The target is an ABM domain-containing protein from Bacteroidota, possibly a single domain of it: MSIYLTVVVKAKPEHQQEIKTLLYSLPELSKKEEACIEYDVHQSIDDENTFILNEKWESVDGLDLHNDQSYSKEFFASFDKLQEQPIIYRSK

The starting binder is a nanobody (VHH) of 119 residues: EVQLVESGGGLVQAGGSLRLSCAASGFLILFNPMYWYRQAPGKQRVVVASIISNGVTDYSNSVKGRFTISRDNAKNTVYLQMNSLKPEDTAVYYCARGISDDPDEIDHWGQGTQVTVSS

Backbone model:
């Protein structure tokens, strides 16, 4: 069963550029994964510290493999640079 | 490999409290609905609490107001705070990962931790 994710990431202002660079590197890397159907990153026009990730995965197993990738772990290691934990909405 | 390891069970007198922990590995709890189930002797497993990926919680009527599910995403750990325990809460408690927000769609179970509430 495929799964759609909408992820809201709010960077701390002093870390915005670092987080932006990291997040914008993820689509190209993630799309190489067999299970990745969609992966897009957008920056909010109204709050430059806020980023929206729209992801679609073929299965929960595919998402698990994605979250075990080094680039995913690098993003998770940066959570202390966010204003809050990412907010994740699962749909389909 | 997805693993769920429960701890914190034990023997407690009625009216007492316990806090269960579920340490997850092989996936991130932030991205998944997580559940606590229990199975009393000779009974089927039933859901008692849930926390979905956006943080919303829900409870069975039998535990509402007494049990609290929570998570620490940095430690990848789910908790169940159990207060005002009753003998009928005696069961093996299981942590579970869901595929969806439907509690009938569980793909991984922990080994369970025994909670025994004496009168």
């Amino acid at each position: 069963m495929s799964i759609y994710l909408t992820v809201v990431v709010k960077a701390k202002p002093e870390h915005q550029q670092e987080i932006k660079t990291l997040l914008y590197s993820l689509p190209e890397l993630s799309k190489k994964e067999e299970a990745c159907i969609e992966y897009d990153v957008h920056q909010s026009i109204d709050d430059e510290n806020t980023f929206i990730l729209n992801e679609k995965w073929e299965s929960v197993d595919g998402l698990d493999l994605h979250n075990d990738q080094s680039y995913s772990k690098e993003f998770f290691a940066s959570f202390d640079k966010l204003q809050e934990q990412p907010i994740i909405y699962r749909s389909k | 490999e997805v693993q769920l390891v429960e701890s914190g069970g034990g023997l407690v007198q009625a009216g007492g409290s316990l806090r269960l922990s579920c340490a997850a590995s092989g996936f991130l709890i932030l991205f998944n609905p997580m559940y606590w189930y229990r199975q009393a002797p000779g009974k089927q497993r039933v859901v008692v609490a849930s926390i979905i990926s956006n943080g919303v919680t829900d409870y069975s009527n039998s535990v509402k107001g007494r049990f609290t599910i929570s998570r620490d995403n940095a430690k990848n750990t789910v908790y169940l705070q159990m207060n005002s325990l009753k003998p009928e809460d005696t069961a093996v408690y299981y942590c579970a990962r869901g595929i969806s927000d439907d509690p009938d769609e569980i793909d991984h179970w922990g080994q369970g931790t025994q909670v025994t509430v004496s009168s």

The site spans helices and strands of the target. The helices supply Val60, Leu63, Asp64, Asn67, Phe76 and Phe79, while the strands supply Leu5 and the stretch from Ile87 to Arg90, with Gln85 and Pro86 in the preceding loop. In the starting design, the binder's CDR1 lies against the largely hydrophobic surface around target Phe76 and Ile88, CDR2 meets the strand from Ile88 to Arg90, and CDR3 reaches Asp64 and Arg90. Numbering is sequential along each chain and follows no antibody scheme.

All structures and changes in binding described here are computed, not measured. Each variant carries one substitution and is compared with the running best, which is initially the starting design.

The first variant is Leu28→Ile in CDR1, where the binder's leucine rests against target Phe76. The substitution is predicted to leave binding about the same. Isoleucine keeps the Phe76 contact and also touches target Asn67. The two side chains are alike in size and hydrophobicity, so moving the branch point probably changes little about how this patch is covered. Leu28 stays.

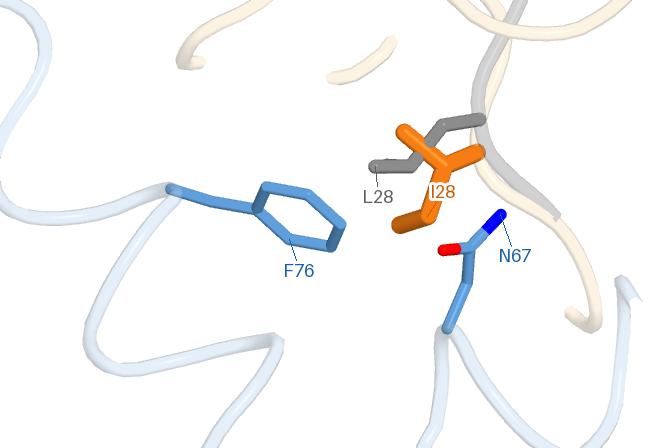
Leu28→Ile beside target Asn67 and Phe76, with the old side chain in gray, the new one in orange and target residues in blue. In every panel, a dashed line is a polar contact in that particular model; the discussion ignores those that don't recur across predictions.

Phe31→Tyr adds a hydroxyl to a CDR1 ring that sits among target Leu5, Asn67, Phe76 and Ile88. This variant comes out ahead in the prediction and becomes the running best. Tyrosine retains all of those neighbors and extends to target Leu63. No hydrogen bond is modelled for the hydroxyl, so the likely benefit is that a slightly longer aromatic side chain fills the space more completely.

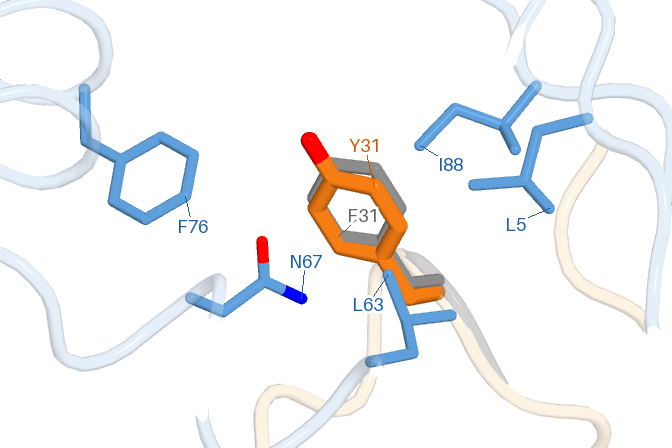
Phe31→Tyr among target Leu5, Leu63, Asn67, Phe76 and Ile88.

Next along CDR1, Asn32→His replaces a residue that only grazes target Val60, Asp64 and Arg90. The substitution is predicted to improve binding, and His32 is carried forward. The histidine forms a hydrogen bond to target Asp64, although the binder's framework residue Asn73 loses its contact with target Gln85. An imidazole can donate a hydrogen bond to a carboxylate, and it plausibly reaches this one better than the shorter asparagine does.

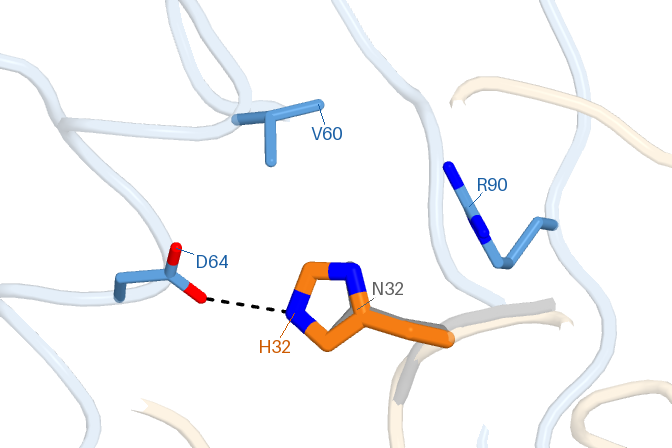
Asn32→His with target Val60, Asp64 and Arg90.

His32→Trp exchanges that partner of target Asp64 for a larger ring system. The change is computed to be unfavorable, so histidine remains. Tryptophan lies against target Val60, Leu63 and Arg90, but the hydrogen bond is gone. Nearby, binder Leu28 loses target Asn67, and binder Tyr31 loses target Leu5 and Leu63. The bulky indole appears to gain its own packing at the expense of both a polar interaction and the fit of its neighbors.

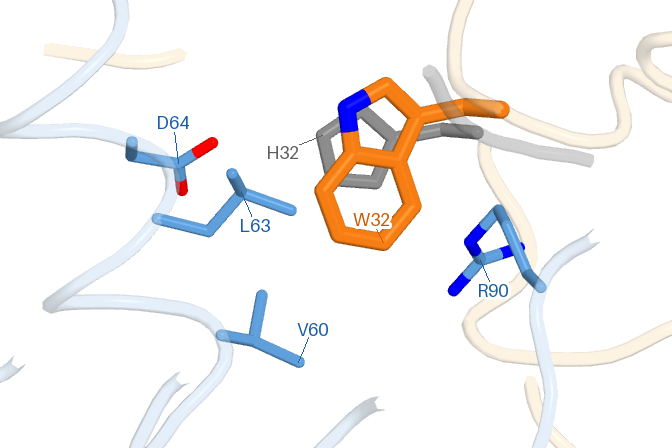
His32→Trp with target Val60, Leu63, Asp64 and Arg90.

In CDR2, Ser53→Met replaces a serine that hydrogen bonds to the backbone of target Ile88 and touches Arg90. The prediction puts this variant about level with the running best, and it is not adopted. Methionine packs against Ile88 and Arg90 but gives up the serine's bond. The adjacent binder Asn54 shifts from target Tyr89 to Ile87, and its backbone-to-backbone bond with Ile88 gives way to a different hydrogen bond to the same backbone. Added nonpolar contact may roughly offset what is lost.

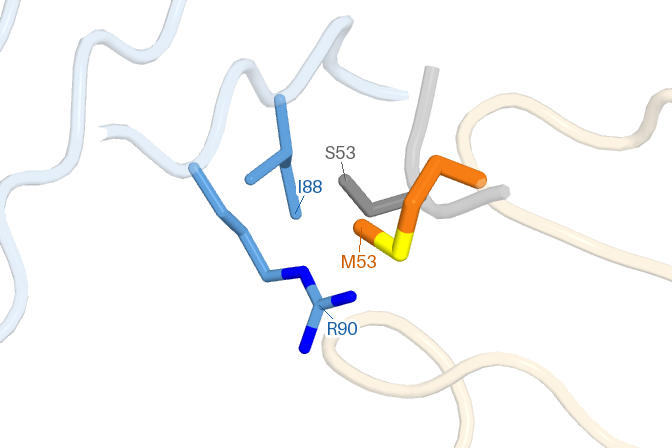
Ser53→Met beside target Ile88 and Arg90.

Tyr31→Lys puts a flexible, charged side chain where the binder's ring contacts target Leu5, Leu63, Asn67, Phe76 and Ile88. It is predicted to impair binding severely, and Tyr31 is kept. The complex cannot be modelled reliably, so no contacts can be assigned to the lysine. A reasonable inference is that this mostly nonpolar pocket poorly compensates a charge for leaving water, and that a thin chain cannot fill the space of a ring.

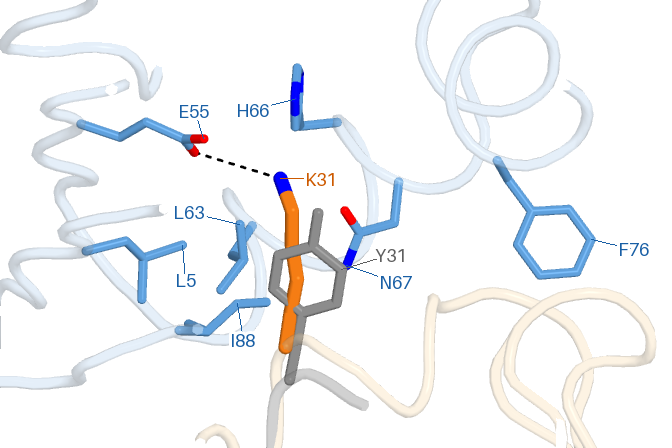
Tyr31→Lys with target Leu5, Glu55, Leu63, His66, Asn67, Phe76 and Ile88.

Leu30→Asp introduces a carboxylate at the CDR1 position that leans on target Phe79 and Ile88. The variant comes out far behind in the prediction and is dropped. It yields no dependable binding arrangement, which leaves only the chemistry as a guide. Aspartate is branched much like leucine but strongly prefers water, so placing it against these nonpolar side chains probably carries a desolvation cost as well as removing hydrophobic contact.

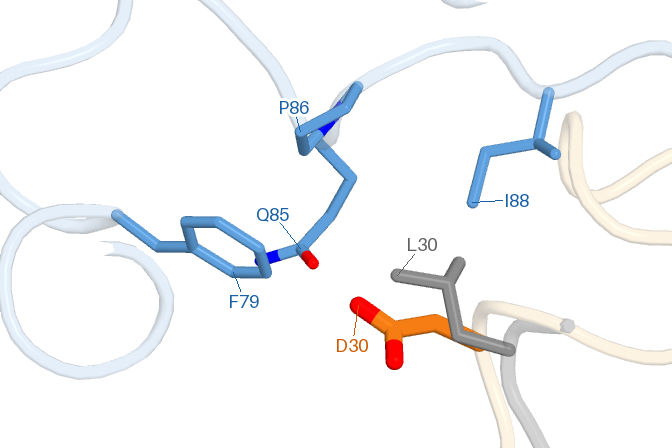
Leu30→Asp with target Phe79, Gln85, Pro86 and Ile88.

With His32→Asp, the binder residue that hydrogen bonds to target Asp64 becomes an acid itself. This is predicted to destabilize the complex greatly, and the running best keeps its histidine. The binder's placement is too uncertain for new contacts to be read. The likely cause is that a charged aspartate cannot donate the hydrogen bond and would instead repel the target's carboxylate.

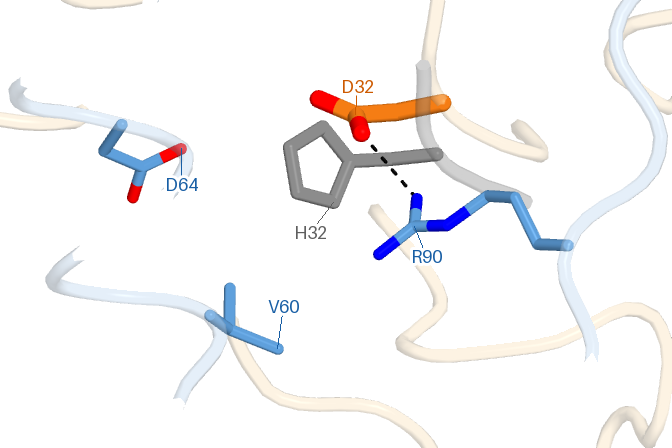
His32→Asp with target Val60, Asp64 and Arg90.

Leu28→Phe brings an aromatic ring to a position where, in the running best, leucine touches target Asn67 and Phe76. The substitution is predicted to stabilize the complex and is carried forward. Phenylalanine leaves Asn67 and lies against both Phe76 and Phe79 of the target. Elsewhere, binder Phe27 comes into contact with target Asp64, and binder Ser53 loses its hydrogen bond to the Ile88 backbone. The gain probably comes from joining the target's aromatic pair, as neither leucine nor isoleucine at this position packs against Phe79.

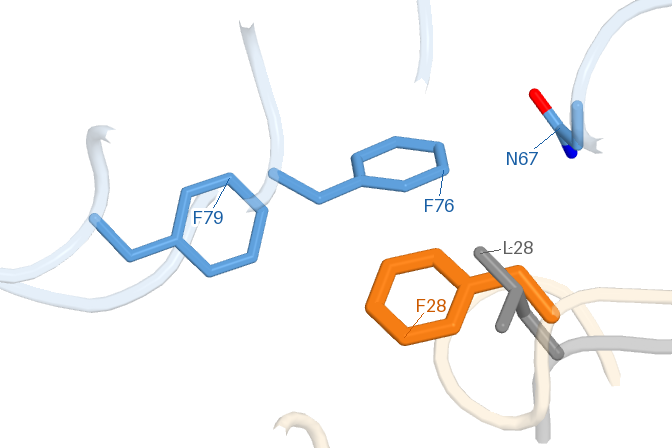
Leu28→Phe beside target Asn67, Phe76 and Phe79.

Tyr31→Phe restores the binder's original residue, removing the hydroxyl from a side chain that contacts target Leu5, Leu63, Asn67, Phe76 and Ile88. The reversal is predicted to be harmful, so tyrosine stays. Phenylalanine loses Leu63 while holding the rest. This mirrors the earlier forward substitution and supports the idea that reaching Leu63 matters, now with Phe28 also present.

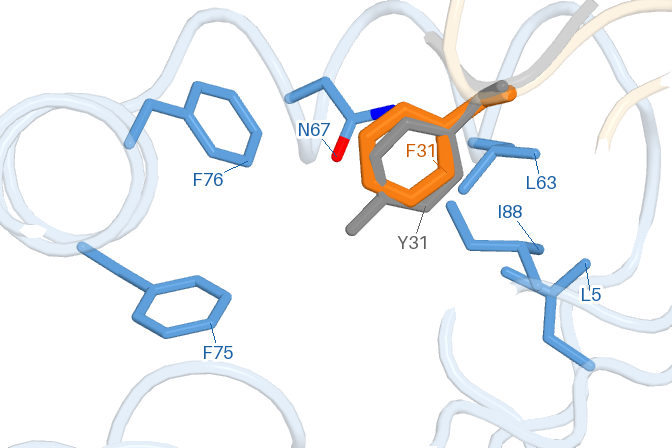
Tyr31→Phe among target Leu5, Leu63, Asn67, Phe75, Phe76 and Ile88.

Ser53→Leu alters the CDR2 serine, which by now only brushes target Ile88 and Arg90. It is computed to be favorable, and this variant becomes the running best. Leucine settles against both residues, and binder Asn54 gains contact with target Ile87. A nonpolar side chain plausibly suits Ile88 and the aliphatic stem of Arg90. Methionine reaches the same residues without a predicted gain, but it replaces a serine that still has its hydrogen bond. Either that difference in background or leucine's more compact shape could explain the contrast.

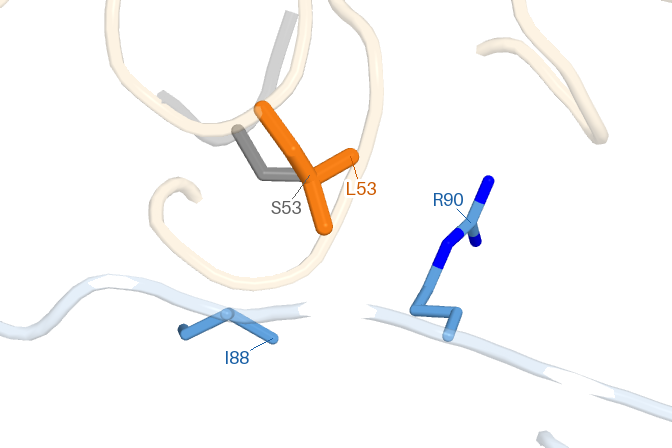
Ser53→Leu beside target Ile88 and Arg90.

Back in CDR1, Pro33→Tyr replaces a proline that sits against target Arg90. The variant comes out behind in the prediction, and Pro33 is retained. Tyrosine also contacts Arg90, but binder Leu53 no longer meets target Ile88. The large ring may crowd CDR2, and removing proline's backbone constraint may also loosen CDR1.

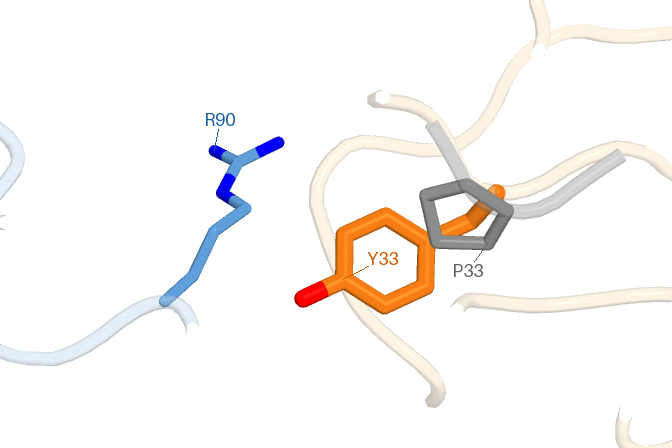
Pro33→Tyr beside target Arg90.

Tyr31→Phe is tried again with Leu53 in place, the binder's tyrosine still touching target Leu5, Leu63, Asn67, Phe76 and Ile88. The substitution is predicted to impair binding here too and is not kept. Once more, Leu63 is the contact that phenylalanine lacks. The preference for tyrosine therefore seems to be local to this pocket, and it persists through the change in CDR2.

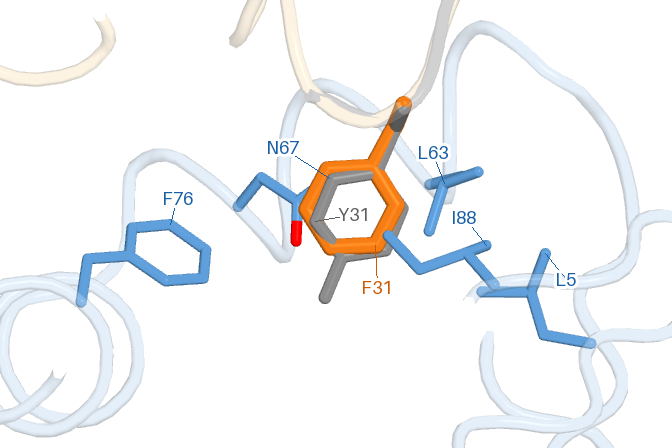
Tyr31→Phe with target Leu5, Leu63, Asn67, Phe76 and Ile88.

In CDR3, Arg97→Asn substitutes a short, neutral amide for the arginine that forms a salt bridge with target Asp64. The result is computed to be strongly unfavorable, and Arg97 stays. Asparagine makes no consistent contact with the target, and binder Phe28 loses target Phe79. The arginine's charge and length probably both matter, and the effect on Phe28 suggests that the salt bridge also helps seat CDR1.

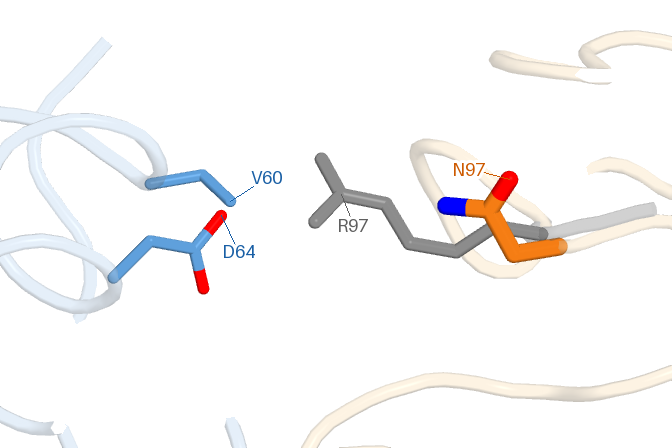
Arg97→Asn with target Val60 and Asp64.

Phe27→Tyr adds a hydroxyl to the CDR1 ring that lies against target Asp64. The substitution is predicted to be harmless but brings no clear gain, so the running best is unchanged. Tyrosine touches Asp64 just as phenylalanine does. Unlike the hydroxyl at binder position 31, this one finds no additional partner, which may be why it makes so little difference.

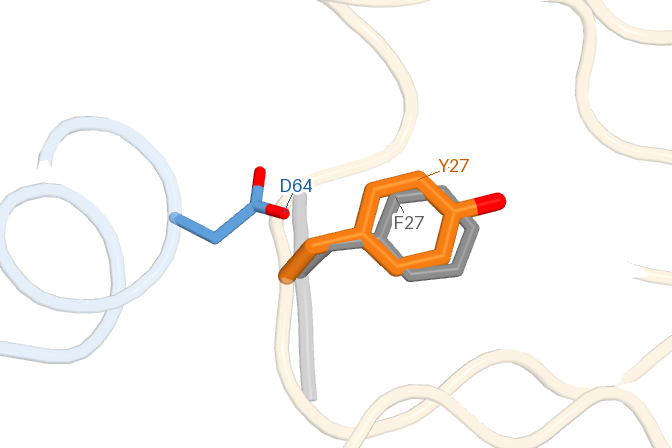
Phe27→Tyr beside target Asp64.

Phe28→Arg places a long, positively charged side chain where the binder's ring meets target Phe76 and Phe79. It is predicted to destabilize the complex, and Phe28 is retained. Arginine touches target Asn67 and Phe76 but misses Phe79, and binder Pro33 loses contact with target Arg90. Its aliphatic stem can apparently make contacts like those of leucine or isoleucine, but cannot stand in for a ring against the aromatic pair.

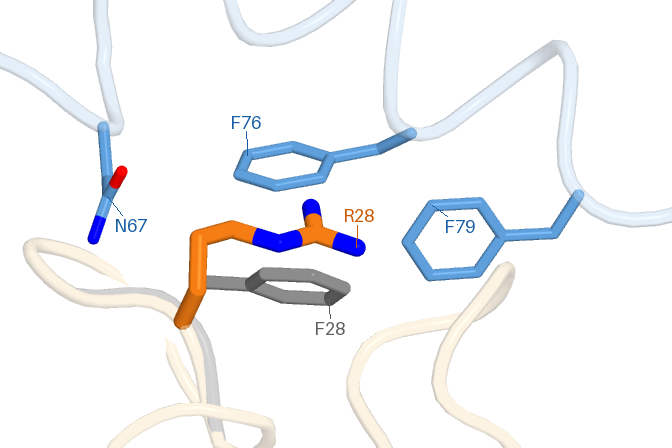
Phe28→Arg beside target Asn67, Phe76 and Phe79.

The best design overall combines Leu28→Phe, Phe31→Tyr, Asn32→His and Ser53→Leu. It comes out far ahead of the starting design in the prediction, and its interface is modelled with confidence.

Its sequence is: EVQLVESGGGLVQAGGSLRLSCAASGFFILYHPMYWYRQAPGKQRVVVASIILNGVTDYSNSVKGRFTISRDNAKNTVYLQMNSLKPEDTAVYYCARGISDDPDEIDHWGQGTQVTVSS

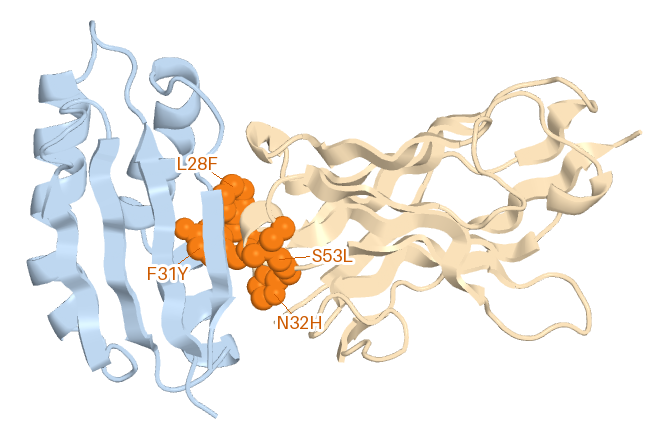
The whole final complex, with the target in pale blue, the binder in pale orange and the side chains that differ from the start as orange spheres.

The predictions favor a binder that covers this target's hydrophobic patch with closely fitting CDR1 side chains. Binder position 31 does best with tyrosine, which sits among target Leu5, Asn67, Phe76 and Ile88 and also reaches Leu63. Position 28 does best with phenylalanine against target Phe76 and Phe79, while leucine at position 30 covers Phe79 and Ile88. Along the target's strand, the favored design has leucine at binder position 53 against Ile88 and Arg90, and proline at position 33 against Arg90.

At target Asp64, the predictions favor complementary polar partners: a salt bridge from binder Arg97 and a hydrogen bond from a modestly sized side chain, His32. Binder position 27 accepts either phenylalanine or tyrosine beside it. The modelled interface also includes hydrogen bonds from binder Asn54 to the backbone of target Ile88, from binder Asn73 to target Gln85, and from the backbone of binder Ile99 to target Arg90, although no variant substitutes these residues.

The largest predicted losses, and so the main things to avoid, come from lysine at binder position 31 or aspartate at position 30 facing the hydrophobic patch, an acid at position 32 facing target Asp64, and removal of the Arg97 salt bridge. Arginine at position 28 and bulky rings at positions 32 and 33 are also disfavored. Extra size is predicted to help where it adds a chemically suitable contact and leaves the neighboring CDR packing in place.